Mutations in a minibinder against a Brevundimonas hemerythrin domain-containing protein

Target, a hemerythrin domain-containing protein from Brevundimonas (possibly a single domain of it): MIQTHELSSQHALIMDQSRRLSGLVADVGSRGDAMVVRRLMEAIDGLLVQHLSIEDGHLYPALMKSGDPEMRDTAMSAFEDMGGLCAVWAHYRDHWTTDRILSDPRRFRTATDDIIGALSLRIAMEESVLYPAFDALQSGNRGTSAAA

Starting minibinder, 93 residues: MSEEEKEELEEELSKLLLEFFKPYMAVKKKAEEKGIELSDEDEDELRKLNGVHIDALIIVSKRKYDEEALKKAKEMKEQIKRLRELVEEYGKR

Backbone model:
């Protein structure tokens, strides 16, 4: 059983690291700076890839199979808009090597702003709409209090 | 804070997080449609606005609806207002 509270805890970690990344990319000037940024990108990758795999493999399919047509349409639309994020992140991670960051720091900043923006919007939709819907689907109000 | 006040704040922050979505996407889309390269100052401002959104996301993700969360909700309202102004501004460029 997927616990959305654990997924939300992962959101907090991912967003905290993304905020740090956003702060660092404004002033990348040395090779040392770029190496610190790469290390942070790799830390985010470790958190994000596993997180998105769980959501794309379990949470979204469950919502898209629900008996509620509005829930299905919402989840399908969200998945069509945001389900490619894992591939977009992987391309960003692989493209922006230390050397490329140093050679084109302005384009790197823009790419980083774009991916963090996309990530934050996906997380907002999940926290505000999809996680509550998933909890309602899985438990009929029972799953969130099972530990009591 | 009372449990009822925390529930009201939770609902308010959830709405604010979603209200950020449309104007943020509209700014990005308008710049792309017009072939406008954003200045460094424009990008810095958008980054700062998204930073406030990220802070609110962290609060919601941790379920910590306290006085700091109240302050962030007020800040979010101001940032959404500013973002809507930017949508109009970029539409004129």
């Amino acid at each position: 059983m997927i616990q959305t509270h654990e997924l939300s805890s992962q959101h907090a970690l991912i967003m905290d690291q993304s905020r740090r990344l956003s702060g660092l990319v404004a002033d990348v000037g040395s090779r040392g700076d770029a190496m610190v940024v790469r290390r942070l990108m790799e830390a985010i990758d470790g958190l994000l890839v596993q997180h998105l795999s769980i959501e794309d493999g379990h949470l979204y399919p469950a919502l898209m199979k629900s008996g509620d047509p509005e829930m299905r349409d919402t989840a399908m639309s969200a998945f069509e808009d945001m389900g490619g994020l894992c591939a977009v992140w992987a391309h960003y991670r692989d493209h922006w090597t230390t050397d490329r960051i140093l050679s084109d720091p302005r384009r790197f900043r823009t790419a980083t702003d774009d991916i963090i923006g996309a990530l934050s919007l996906r997380i907002a939709m999940e926290e505000s709409v999809l996680y509550p819907a998933f909890d309602a689907l899985q438990s009929g109000n029972r799953g969130t209090s099972a530990a009591a | 804070m009372s449990e009822e006040e925390k529930e009201e704040l939770e609902e308010e922050l959830s709405k604010l997080l979603l209200e950020f979505f449309k104007p943020y996407m509209a700014v990005k889309k308008k710049a792309e449609e017009k072939g406008i390269e954003l200045s460094d100052e424009d990008e810095d401002e958008l980054r700062k606005l998204n930073g406030v959104h990220i802070d609110a996301l962290i609060i919601v993700s941790k379920r910590k609806y306290d006085e700091e969360a109240l302050k962030k909700a007020k800040e979010m309202k101001e940032q959404i207002k500013r973002l809507r102004e930017l949508v109009e501004e970029y539409g004129k460029r």

All structures and outcomes below were computed, and none was confirmed by experiment.

Step 1. Under the mutation S to H at position 14, in the binder's first helix, predicted binding to the target was improved. The serine had rested against target S128 and shared a backbone hydrogen bond with it, and the histidine also packed and hydrogen bonded there. Its larger polar ring may have covered this end of the site more fully. Binder F20 and H53 also gained contact with target L121, and binder L57 with target E127, while binder L18 left target M125. This variant became the running best.

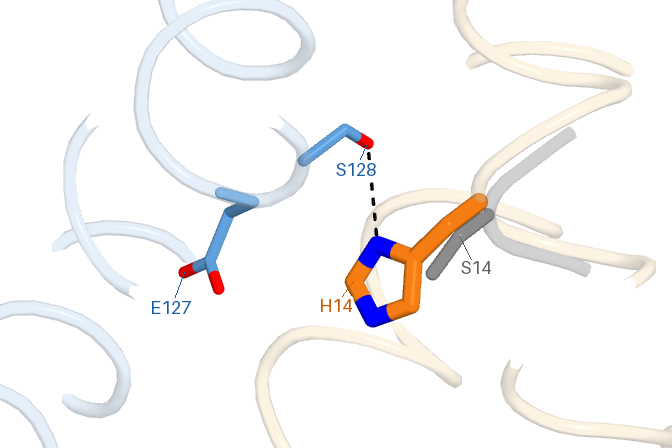
S to H at position 14 near target E127 and S128, with the old side chain in gray, the new one in orange and target residues in blue. Each close-up shows one of several predicted models, with close polar atoms joined by dashes; the discussion ignores those that don't recur across predictions.

Step 2. Swapped into the running best, L to F at position 57, in the second helix, severely impaired predicted binding. The leucine had nestled among target M15, S120, I123, A124 and E127. The phenylalanine variant could not be placed reliably on the target, so its contacts were unknown, but a rigid ring was plausibly too bulky for this site. The mutation was dropped.

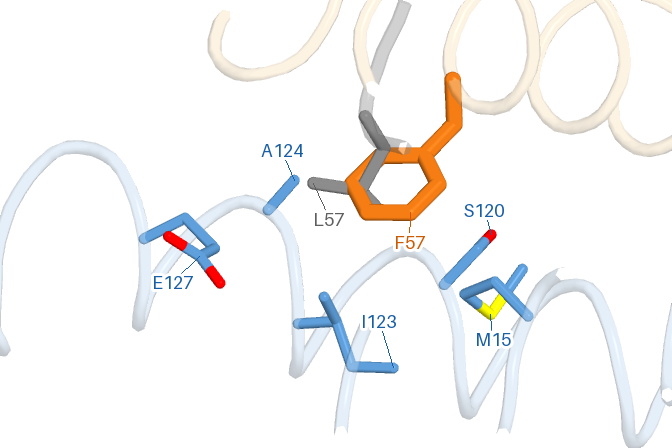
L to F at position 57, with target M15, S120, I123, A124 and E127.

Step 3. The binder bearing H to Y at position 14 and I to L at position 54 was predicted to stick far worse than the running best. The tyrosine still lay against target S128, but hydrogen bonded to the backbone of E127 instead. On the second helix, the leucine kept the isoleucine's contacts with target M15 and R19 and exchanged S120 for I116. Binder L18 lost target V129, and binder F20 and Y24 lost target L121, suggesting that the first helix sat less well. Neither mutation could be blamed alone, and neither was kept.

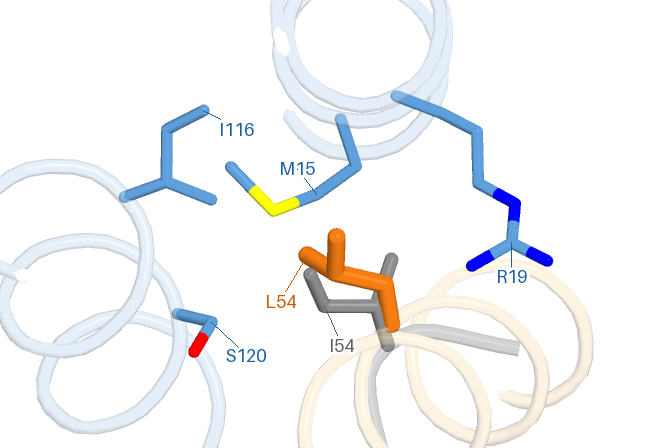
I to L at position 54, with target M15, R19, I116 and S120.

Step 4. The modelled interaction made by the variant with F to Y at position 21 and I to K at position 58 lost much strength against the running best. Binder F21 had leaned on target L121, and binder I58 on target M15 and D16. No dependable bound structure emerged. A hydroxyl beside the leucine or a charge beside the methionine could each have disrupted nonpolar packing, but the two were not separated. Both were discarded.

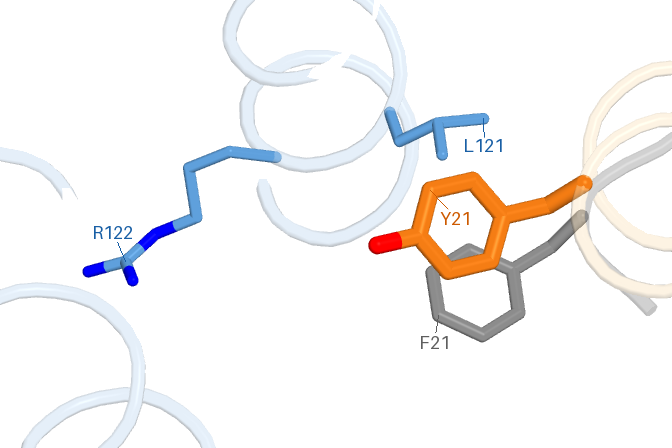
F to Y at position 21, with the variant laid onto the earlier design's pose near target L121 and R122.

Step 5. Under L to N at position 17 and D to W at position 55, predicted binding was greatly impaired. Binder L17 had only grazed target A124 and S128, and the asparagine grazed just A124. On the second helix, D55 had formed a salt bridge with target R19, whereas the tryptophan merely lay against that arginine. Binder F20, Y24 and H53 all left target L121, although Y24 reached target G117. The lost charge pair was a plausible cause, but its effect was not isolated. Both mutations were rejected.

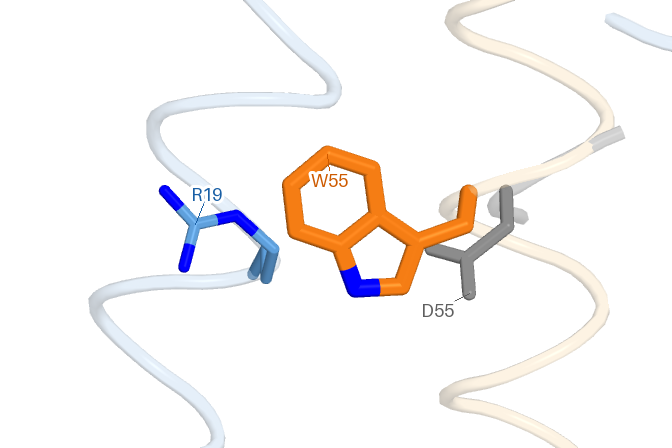
D to W at position 55, with target R19.

Step 6. Swapped into the running best, L to M at position 18 and I to V at position 54 did not appreciably alter predicted binding. The methionine kept the leucine's contact with target S128 and traded V129 for A124 and M125. The shorter valine held target M15 but no longer reached R19 or S120, while binder H53 gained a hydrogen bond to that serine. Both side chains remained nonpolar, and gains may have offset losses. The running best was unchanged.

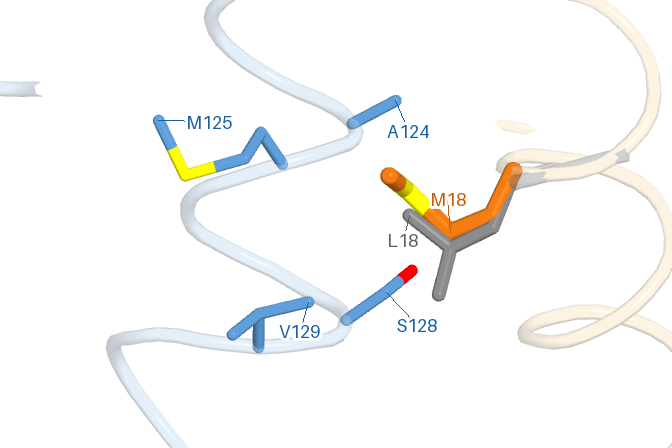
L to M at position 18, with target A124, M125, S128 and V129.

Step 7. The binder bearing L to A at position 57 was predicted to stick far worse than the running best. Of the leucine's neighbors on the target, the alanine only brushed S120. Binder L18 and M25 lost their contacts with target V129 and L121, respectively, and binder N50 lost its hydrogen bond to target S120. New contacts by binder H14, L17 and H53 did not compensate. The methyl group probably left the site underfilled, and the leucine was retained.

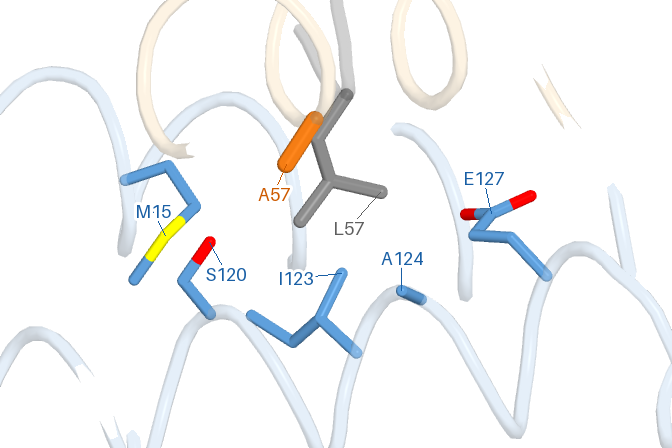
L to A at position 57, with target M15, S120, I123, A124 and E127.

Step 8. The modelled interaction made by the variant with L to E at position 57 was much weaker than that of the running best. The complex was too uncertain for contacts to be assigned. Glutamate would have put a negative charge among target M15, I123 and A124, close to the like charge of E127. Together with steps 2 and 7, this suggested a need for a nonpolar side chain of about leucine's size, and L57 stayed.

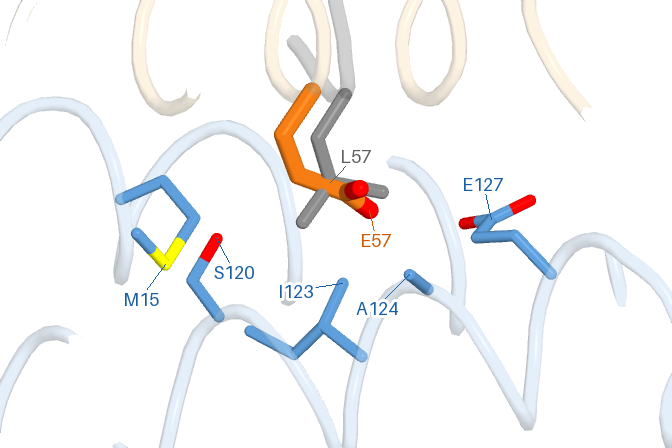
L to E at position 57, with target M15, S120, I123, A124 and E127.

Step 9. Under M to I at position 25 and S to H at position 61, predicted binding was sharply impaired. The isoleucine did not maintain the methionine's contact with target L121. Like the serine, the histidine sat against target S8 and A12, but it hydrogen bonded to the backbone of S8 instead of to E127. Nearby, binder L57, I58 and K62 lost target E127, D16 and A12, respectively, as though the ring had wedged the second helix away. Either mutation may have contributed, and neither was carried forward.

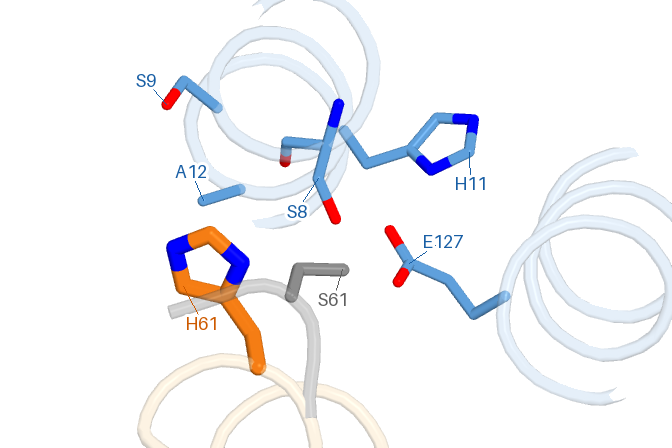
S to H at position 61, with target S8, S9, H11, A12 and E127.

Step 10. Swapped into the running best, F to S at position 21 and N to L at position 50 boosted predicted binding. The serine gave up most of the phenylalanine's contact with target L121. On the second helix, the leucine replaced a hydrogen bond to target S120 with packing against I116 and G117. Binder Y24 also settled onto G117, while binder H53 left L121. Glycine leaves an open patch on a helix that leucine could have covered well, and removing the ring may have allowed a closer approach. The credit could not be divided, and both mutations entered the running best.

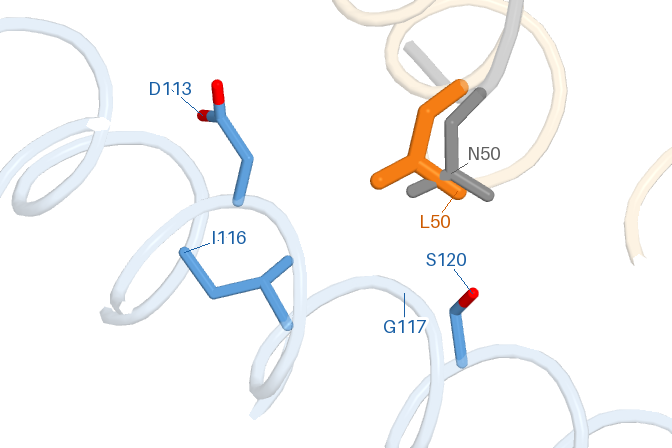
N to L at position 50, with target D113, I116, G117 and S120.

Step 11. The binder bearing G to N at position 51 and D to G at position 66 was predicted to stick about as well as the running best. The asparagine reached target R19, which the glycine had not, while loop position 66 stayed off the target with either residue. Binder I54 also gained contact with R19, and binder K62 formed a salt bridge with target D16. These additions brought no evident benefit, and the pair was not adopted.

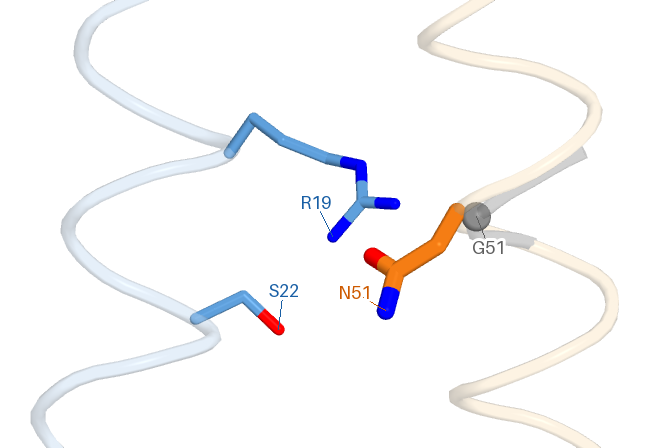
G to N at position 51, with target R19 and S22.

Step 12. The modelled interaction made by the variant with F to K at position 20 lost strength against the running best. The phenylalanine, on the first helix, had packed against target L121, whereas the lysine made no lasting contact. A charged, flexible side chain probably preferred solvent and left the leucine less covered. F20 was retained.

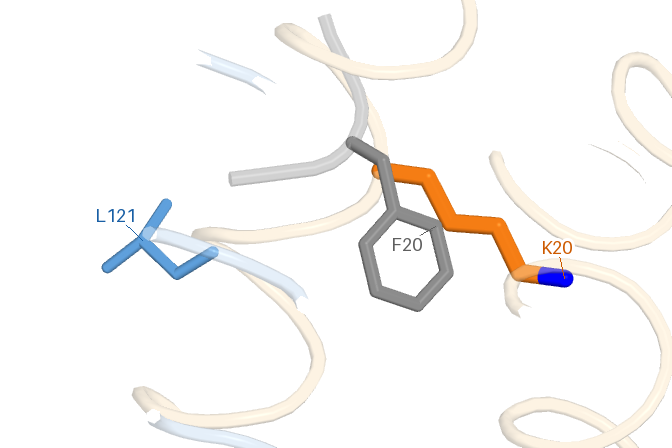
F to K at position 20, with target L121.

Step 13. Under G to N at position 51 and K to E at position 62, predicted binding was preserved. The asparagine now hydrogen bonded to target R19 as well as resting on it, and the glutamate touched target A12 as the lysine had. Binder D40 gained a salt bridge with target R109. The added polar contacts may only have replaced interactions with water, and the running best stood.

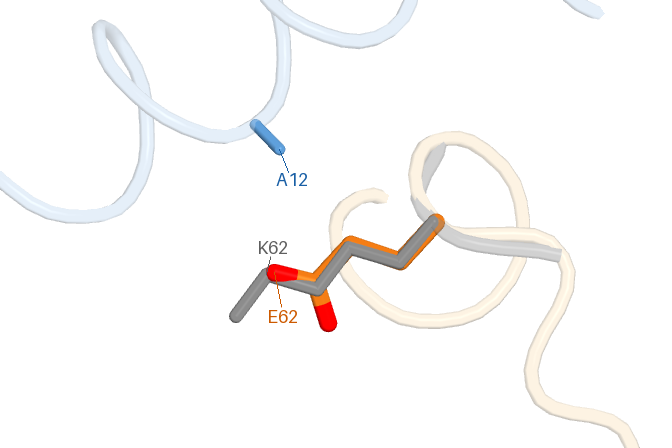
K to E at position 62, with target A12.

Step 14. Swapped alone into the running best, K to E at position 62 left predicted binding essentially unaltered. Both side chains, at the end of the second helix, lay against target A12. The contact probably depended on their carbon stems rather than their charged tips. The mutation was not kept.

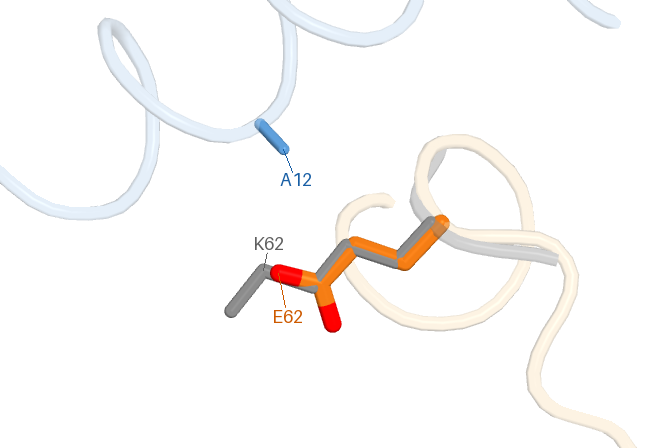
K to E at position 62, with target A12.

Step 15. The binder bearing M to K at position 25 and G to N at position 51 was predicted to stick about as well as the running best. The lysine preserved the methionine's contact with target L121, and the asparagine again met target R19. Lysine's long, unbranched stem may have stood in for methionine in a way that the isoleucine of step 9 could not. Neither mutation was carried forward.

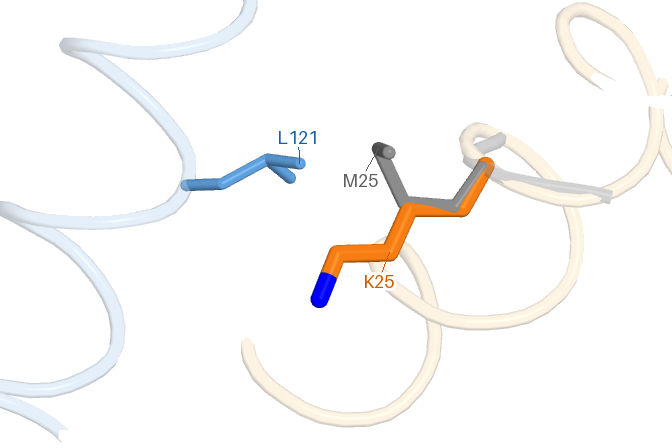
M to K at position 25, with target L121.

Step 16. The modelled interaction made by the variant with K to I at position 30 and K to S at position 48 kept roughly the strength of the running best. These positions, on the first and second helices, had no persistent target contact before or after, which probably explained the tolerance. Both lysines stayed.

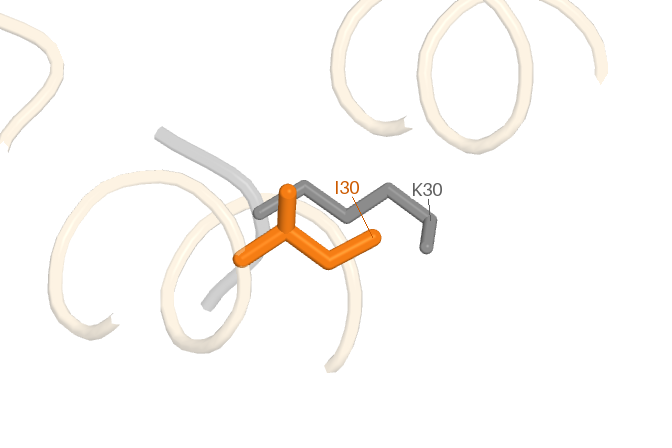
K to I at position 30, with no target residue close enough to be drawn.

Step 17. Under G to N at position 51 and K to V at position 72, predicted binding was preserved. The asparagine once more lay against target R19, and position 72, on the third helix, did not engage the target with either residue. Binder R47 lost its packing against target R109 at no apparent net cost. The pair was not adopted.

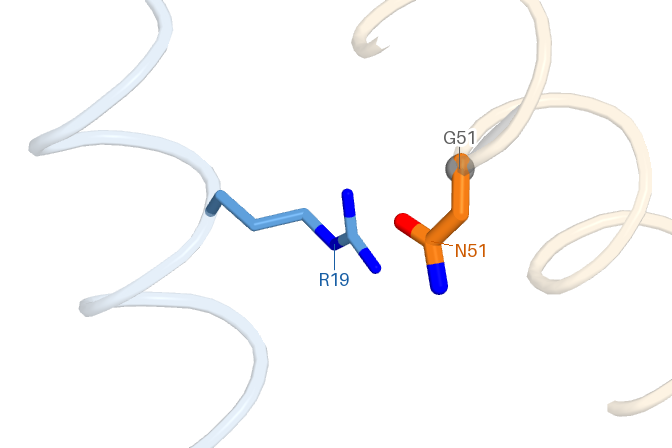
G to N at position 51, with target R19.

The best design overall came from step 10 and carried S to H at position 14, F to S at position 21 and N to L at position 50. It was predicted to bind better than the starting design, with a confidently modelled interface.

Final design: MSEEEKEELEEELHKLLLEFSKPYMAVKKKAEEKGIELSDEDEDELRKLLGVHIDALIIVSKRKYDEEALKKAKEMKEQIKRLRELVEEYGKR

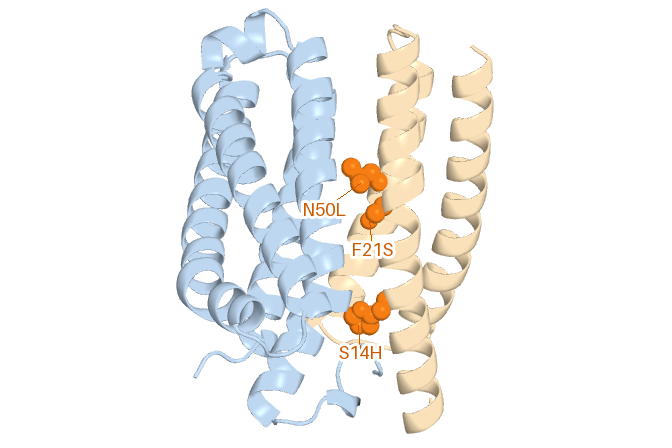
The whole final complex, with the target in pale blue, the binder in pale orange and the side chains that differ from the start as orange spheres.

The predictions favored a binder that laid two helices across the target's helical face, with closely fitted nonpolar side chains at the center. Binder position 57 was best served by leucine against target M15, S120, I123 and A124, flanked by I54 and I58 on M15. Binder F20, Y24 and a long side chain at position 25 covered target L121, and binder L18 lay on target S128 and V129. Leucine at position 50, against target I116 and G117, was favored together with serine at position 21.

Around this center, the predictions favored histidine at binder position 14, hydrogen bonded to target S128. The best design also kept a small S61 bonded to target E127, and salt bridges from binder K28, D40, R47 and D55 to target D114, R106, D113 and R19, respectively, though none of these was tested alone.

The predictions argued against phenylalanine, alanine or glutamate at binder position 57 and lysine at position 20. Tyrosine at 14, tryptophan at 55, lysine at 58 and histidine at 61 warranted caution, although each fared poorly only alongside another mutation, which may have been responsible. Reversing the charge at position 62, adding a contact from position 51 to target R19, or changing positions away from the interface offered no predicted gain.